# Refining a nanobody against a Methanospirillum DUF5659 protein

Target, from the DUF5659 domain-containing protein: MNILKRKRTSKCTSGALVHEYTLSEPVDMSFIGLLGSFGSVEKKVMGDLVMFTFQKDEWFTLKGMSDDPIFYTTCQKSDSKAAEEFIDNLLTTYNNQQQEDGSGV

Starting nanobody: DVQLQASGGGSVQAGGSLRLSCVASQNIFSFRSMGWYRQVPGSQRERVALIANGRPYYAGSVEGRFTISRDNAKNSIYLQMNNLKPEDSAVYYCRALNSRLYWGQGTQVTVSS

The two are predicted to dock like this:
Amino acid sequence: MNILKRKRTSKCTSGALVHEYTLSEPVDMSFIGLLGSFGSVEKKVMGDLVMFTFQKDEWFTLKGMSDDPIFYTTCQKSDSKAAEEFIDNLLTTYNNQQQEDGSGV
Amino acid sequence: DVQLQASGGGSVQAGGSLRLSCVASQNIFSFRSMGWYRQVPGSQRERVALIANGRPYYAGSVEGRFTISRDNAKNSIYLQMNNLKPEDSAVYYCRALNSRLYWGQGTQVTVSS
């Protein structure tokens, strides 16, 4: 899972920025499960889909849906670098977990 | 408020082709994604193909055989299914996603060996 596109999609309110991420593959339940190890996840079931909101402390929010390749992030402008570093670490961790299943017997 | 109407299902011999159509009751430009899902009785619906931000996404089992496309003028998406296999037999559903999730009625695809 890689980032294909990142763009700002909303206006600042008190310095908050919203970015839209387009991923190389749809979000799955393993990705949502991994978020729970980094912060709090709220879920709402919509038939076969899960809407989720991830919060890391009070500075970063990530919102998306299962089986959808788009998620949105919200943070203050001053936290933008930390947010990008967090997302890069999250994707690296996810990718490493997915490849371990192909090597074990 | 949004209605999706899927059609184009039927029976075909293995190696054959079918084209599914899904017509939306409103302009499809407003959806963040649209796609095709399929279900065999007793199983969960599985993603077959999806268009999101103008990009197609395919399940590994159909890649290279199926093609999803979009026609904004006709408010429609299509699934061209080539080289059909018996394991492709299922009810196929059209899905659209915006702030809400919309499902169409199923259309049956049956592939005989």
């Amino acid at each position: 899972m890689n980032i294909l596109k990142r763009k700002r999609t909303s206006k600042c309110t008190s310095g908050a920025l919203v970015h839209e991420y387009t991923l190389s593959e749809p979000v799955d339940m393993s990705f949502i499960g991994l978020l729970g190890s980094f912060g709090s996840v709220e879920k709402k079931v919509m038939g076969d889909l899960v809407m989720f909101t991830f919060q890391k402390d009070e500075w970063f929010t990530l919102k998306g849906m299962s089986d959808d390749p788009i998620f949105y992030t919200t943070c203050q402008k001053s936290d933008s670098k930390a947010a990008e570093e967090f997302i890069d670490n999250l994707l690296t961790t996810y990718n490493n977990q997915q490849q371990e299943d192909g090597s074990g017997v | 408020d949004v209605q999706l109407q899927a059609s184009g299902g039927g029976s075909v011999q293995a190696g054959g082709s079918l084209r599914l159509s899904c017509v939306a009751s409103q302009n499809i430009f407003s959806f963040r994604s649209m796609g095709w899902y399929r279900q065999v009785p007793g199983s969960q619906r599985e993603r077959v193909a999806l268009i999101a931000n103008g990009r197609p996404y395919y399940a590994g089992s159909v890649e290279g055989r199926f093609t999803i496309s979009r026609d904004n003028a006709k408010n429609s998406i299509y699934l061209q299914m080539n080289n059909l296999k018996p394991e492709d037999s299922a009810v196929y559903y059209c899905r659209a996603l915006n702030s809400r999730l919309y499902w169409g009625q199923g259309t049956q695809v049956t592939v005989s060996s």

The site spans target strands, including E20, T22, M65, I70 and Y72, and loops, including S24–P26 and D67–P69. Numbering runs sequentially along each chain, without an antibody scheme.

All structures, and all verdicts on whether binding rises, falls or holds, come from computation rather than measurement. Each design modifies the baseline, the best nanobody so far. Replacements always refer to the binder.

## Design 1: R32G, L50K, R100K, L101M

Problem: What follows from replacements across all three binding loops (CDRs)?

Solution: Computed binding goes down sharply, with no reliable pose. Glycine cannot keep R32's salt bridge to target D68, and lysine puts charge where L50 touched target P69. No single cause is isolated.

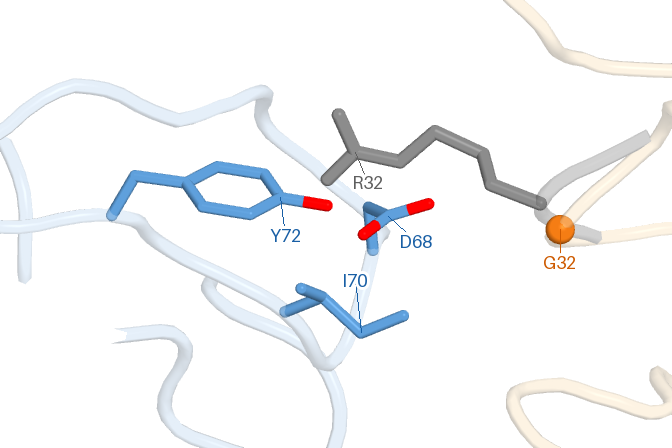
R32G overlaid on the baseline pose near target D68, I70 and Y72, with the old side chain gray, the new orange and the target blue. Throughout, dashed lines are the polar contacts of just the one model drawn; some don't hold up in repeat predictions, and the text doesn't count them.

## Design 2: A52G, L97F, L101R

Problem: How does shrinking one side chain and enlarging two others fare?

Solution: The combination is predicted to be very harmful, leaving the pose uncertain. Glycine removes the methyl group resting against target P69 and I70, while arginine may suit L101's nonpolar partners, target M46 and L49, poorly. L97F cannot be judged separately here.

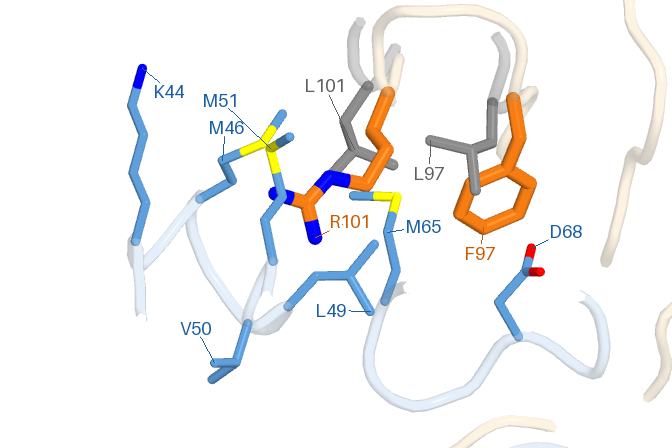
L101R and L97F overlaid on the baseline pose near target M46, L49, M65 and D68.

## Design 3: R32S, R55I, S99G

Problem: What happens when two arginines and a CDR3 serine change?

Solution: Computed binding goes up, making this the baseline. S32 gives up the salt bridge to target D68 and the backbone hydrogen bond to I70, instead packing against I70. I55 keeps the contact with target L4, and G99 grazes M51. Binder N53 gains a backbone hydrogen bond to target K5. The replacements share the credit.

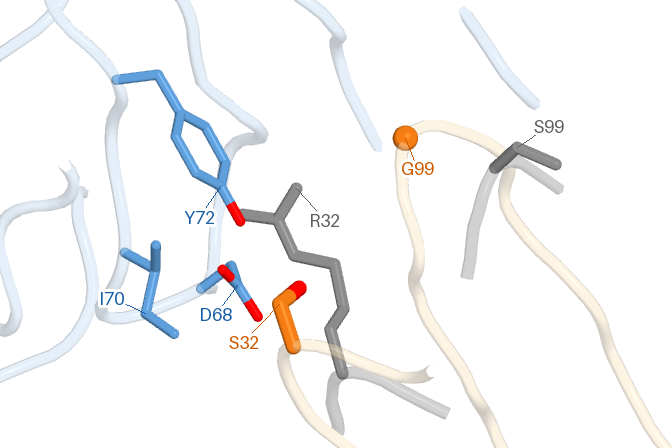
R32S and S99G near target D68, I70 and Y72.

## Design 4: L50Y, Y57F, L97I

Problem: What comes of exchanging aromatic and aliphatic side chains?

Solution: A large fall in binding is predicted, with no dependable pose. F57 lacks the hydroxyl that bonded to target L23's backbone. Y50 might crowd target D67–P69, and I97 reshapes the side chain touching M65.

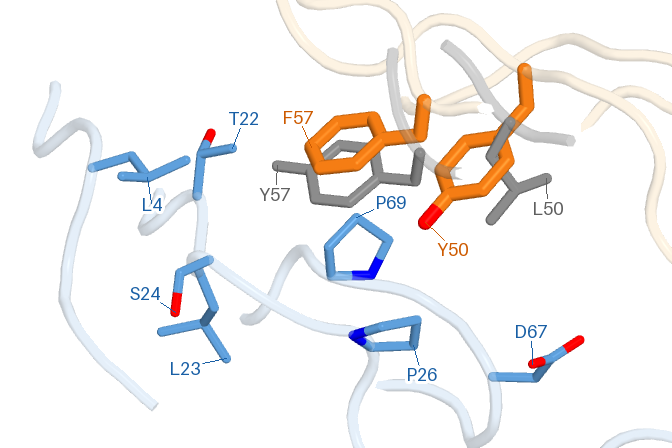
Y57F and L50Y near target L23, D67 and P69.

## Design 5: N53A, Y57E, L97M, G99N

Problem: How do paired changes in CDR2 and CDR3 behave?

Solution: Computed binding drops steeply, and placement is uncertain. Alanine cannot make N53's hydrogen bonds to target E20 and T22. Glutamate replaces Y57's ring with negative charge near target E25. Either could contribute, as could the CDR3 changes.

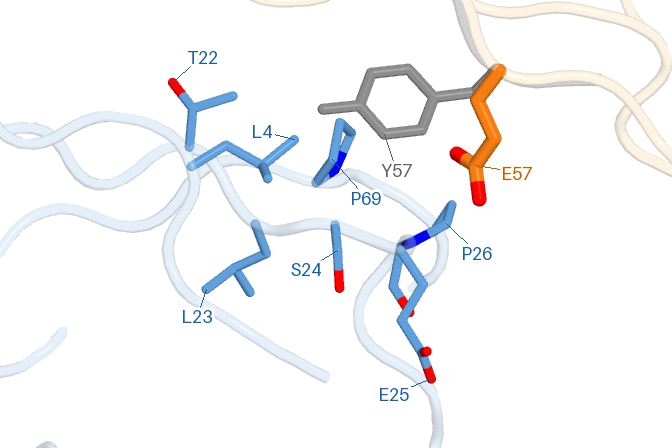
Y57E overlaid on the baseline pose near target L23, E25 and P69.

## Design 6: L97F

Problem: What does this CDR3 phenylalanine do alone?

Solution: It is predicted to be helpful and joins the baseline. Leucine touched target M65 and D68; the ring also reaches G64, I70 and Y72, probably covering this largely nonpolar patch more fully. Binder S32 gains hydrogen bonds to target E20 and Y72. A replacement from an unsuccessful combination can thus help in another setting.

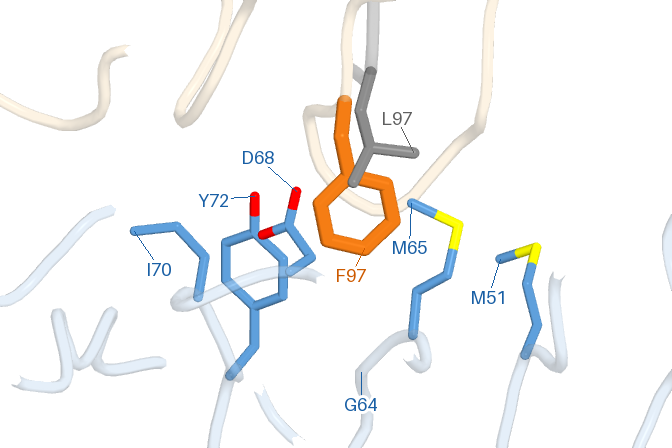
L97F among target G64, M65, D68, I70 and Y72.

## Design 7: S32R, Y57F, F97L, G99S

Problem: What if three starting residues return alongside Y57F?

Solution: Computed binding goes down. The pose shifts, and R32 regains its salt bridge to target D68, but S32's bonds to E20 and Y72 disappear. L97 no longer reaches target G64, I70 or Y72. F57 and S99 lose hydrogen bonds to target L23 and Y72, respectively.

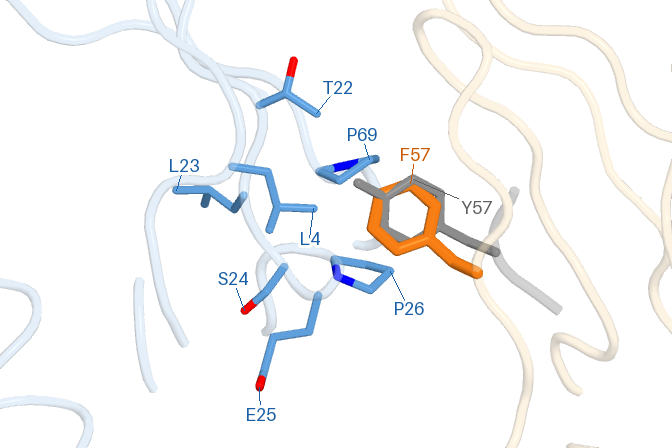
Y57F near target L23, S24, E25 and P69.

## Design 8: N98D

Problem: Does a negative charge here in CDR3 matter?

Solution: The replacement is predicted to be harmless, and the baseline stays. Both side chains only brush target Y72, so little seems to depend on them.

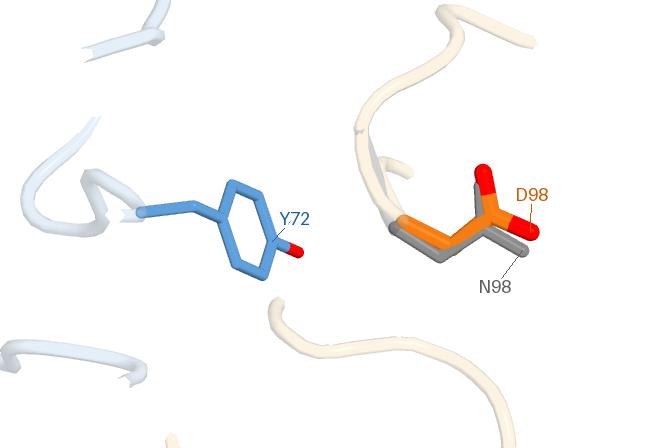
N98D beside target Y72.

## Design 9: R95P, F97P, G99S

Problem: How does CDR3 respond to two prolines and a serine?

Solution: Computed binding falls heavily, and no trustworthy pose emerges. The prolines remove R95's salt bridge to target D68 and F97's broad ring contact. They also restrict the backbone, possibly distorting the loop.

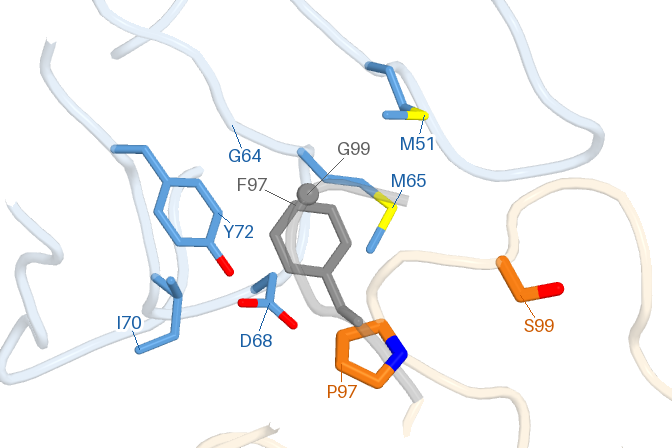
F97P and G99S overlaid on the baseline pose near target M65, I70 and Y72.

## Design 10: L101D

Problem: What does aspartate do at the end of CDR3?

Solution: It is predicted to be harmful. Leucine lay against target L49 and M65, whereas aspartate keeps only M65. A short, charged side chain probably suits these hydrophobic neighbors poorly.

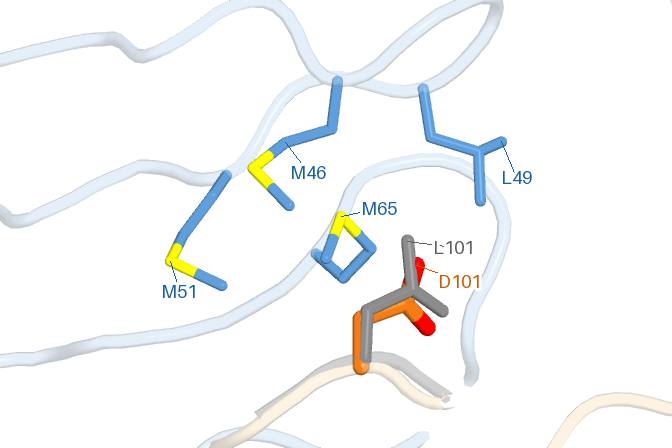
L101D near target M46, L49 and M65.

## Design 11: I55N, Y57K, R95K

Problem: What follows from an asparagine and two lysines?

Solution: Computed binding goes down substantially. N55 loses the packing on target L4. K57 bonds to target S24's backbone instead of L23's and loses the ring's contacts with S24, E25 and P69. K95 retains the salt bridge to target D68, making the CDR2 changes likelier causes.

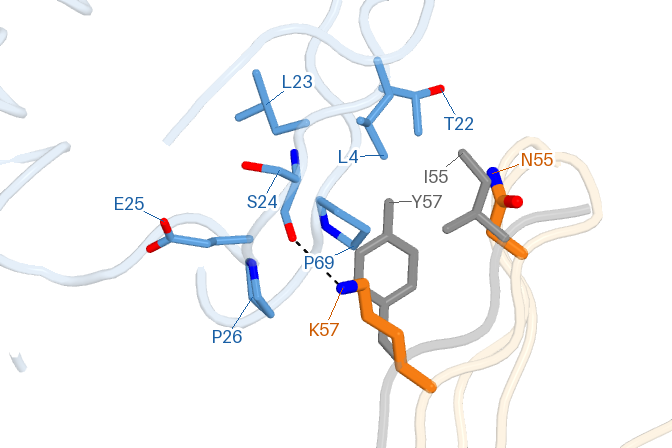
Y57K and I55N near target L4, S24 and P69.

## Design 12: R100N

Problem: What is the effect of removing this CDR3 charge?

Solution: Computed binding holds about steady, so the baseline stands. Arginine and asparagine both merely graze target M51, consistent with a peripheral position.

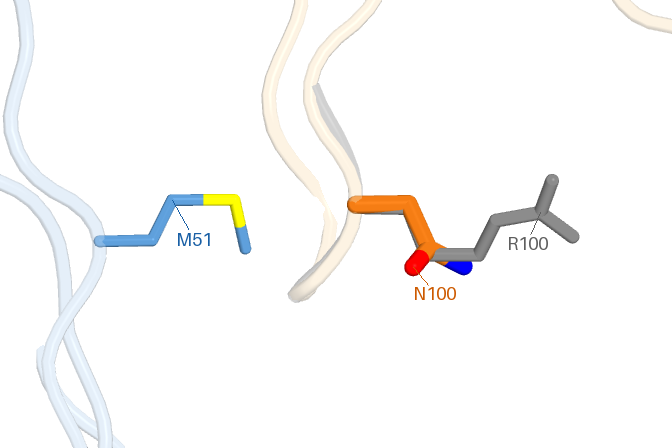
R100N beside target M51.

## Design 13: F29D, S30D, P56T, R100N

Problem: What happens when several peripheral positions change together?

Solution: The set is predicted to be helpful and becomes the baseline. D29 and T56, like their predecessors, make no lasting contact. D30 skims target K11, N100 still grazes M51, and binder I55 adds packing on target K5. These contacts explain little, though added negative charge might complement the target's lysines.

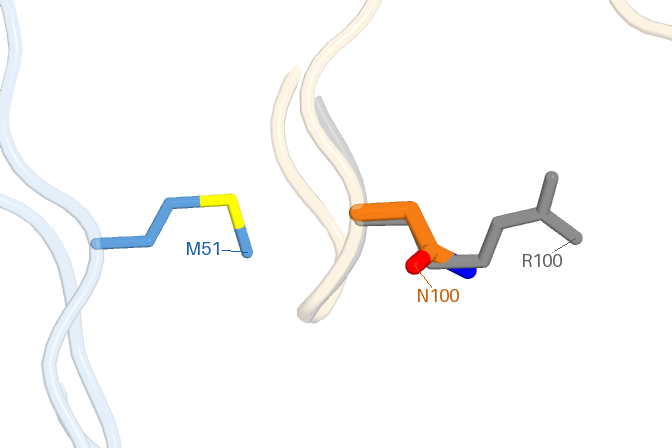
R100N near target M51.

## Design 14: A52V

Problem: How does a larger side chain fare at this CDR2 position?

Solution: Computed binding goes down. Alanine sat against target I70, while valine meets P69 instead. Binder S32 loses its contacts with target I70 and Y72, suggesting that the extra bulk disturbs the neighboring fit.

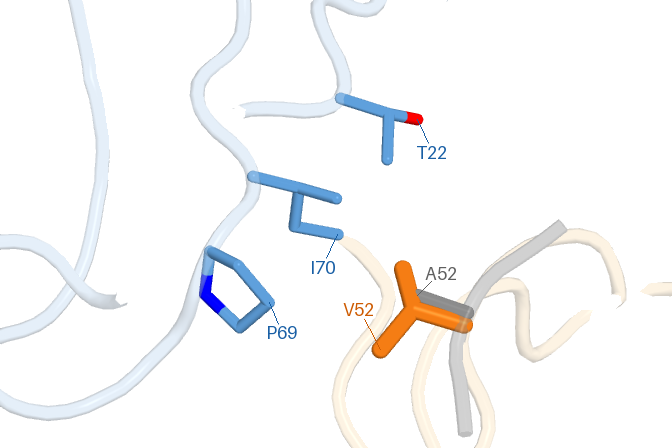
A52V near target T22, P69 and I70.

## Design 15: S32V, Y57H, R95N

Problem: What results from changing one polar contact in each CDR?

Solution: The prediction is strongly harmful, with an unresolved pose. Valine cannot make S32's hydrogen bonds to target E20 and Y72, and asparagine cannot keep R95's salt bridge to D68. Histidine may be too short to reach target L23 as Y57 does.

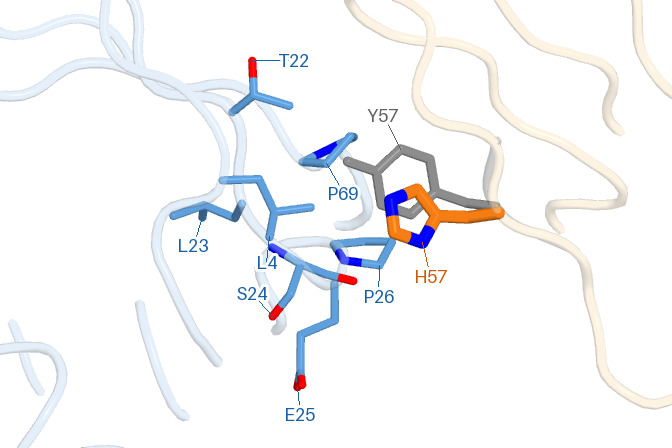
Y57H overlaid on the baseline pose near target L23, E25 and P69.

## Design 16: A52V, Y57I, F97W, G99N

Problem: How does tryptophan fare alongside three other replacements?

Solution: Computed binding declines greatly. W97 reaches target M51 and K63 but leaves D68 and I70. N99's backbone bonds to target K63 instead of Y72, and I57 loses the bond to L23. With A52V already unfavorable alone, tryptophan's own effect remains unclear.

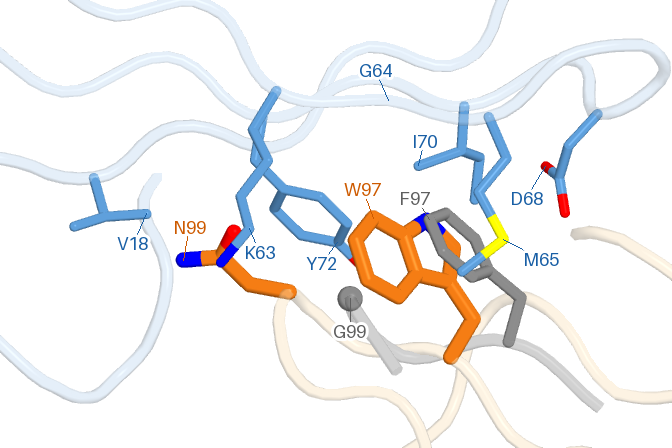
F97W and G99N near target K63, M65, I70 and Y72.

## What this target wants

Design 13 is the best overall, with predicted binding far above the start. It carries F29D, S30D, R32S, R55I, P56T, L97F, S99G and R100N.

Final nanobody: DVQLQASGGGSVQAGGSLRLSCVASQNIDDFSSMGWYRQVPGSQRERVALIANGITYYAGSVEGRFTISRDNAKNSIYLQMNNLKPEDSAVYYCRAFNGNLYWGQGTQVTVSS

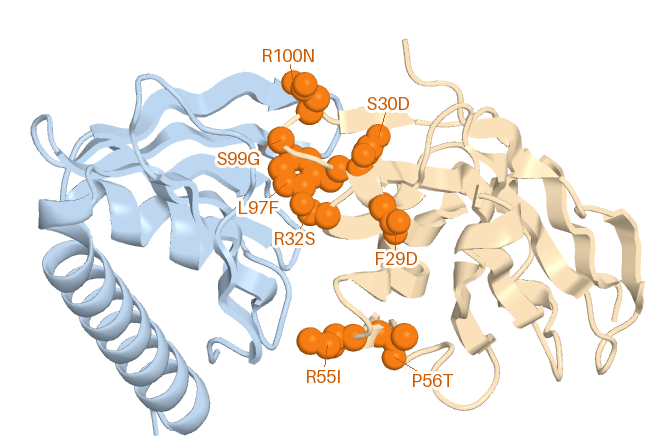
The final complex, with the target pale blue, the binder pale orange and changed side chains as orange spheres.

The predictions favor phenylalanine at binder position 97 against target M65, I70 and Y72, a small alanine at 52 beside I70, and hydrophobic leucine at 101 against L49 and M65.

Other preferences are inferred from contacts and combined replacements. Binder S32 and N53 supply hydrogen bonds around target E20, I55 covers L4, and G99's backbone bonds to Y72. Binder Y57 provides both a ring against target P69 and a hydroxyl for L23; every design replacing it does worse, though none changes it alone. Target D67 and D68 pair with the positive charges of binder R47 and R95 and accept hydrogen bonds from Y37 and S33.

Binder positions 98 and 100 tolerate the polar replacements tried. The predictions argue against extra bulk at 52, negative charge at 101 and, less certainly, losing Y57 or placing prolines at 95 and 97.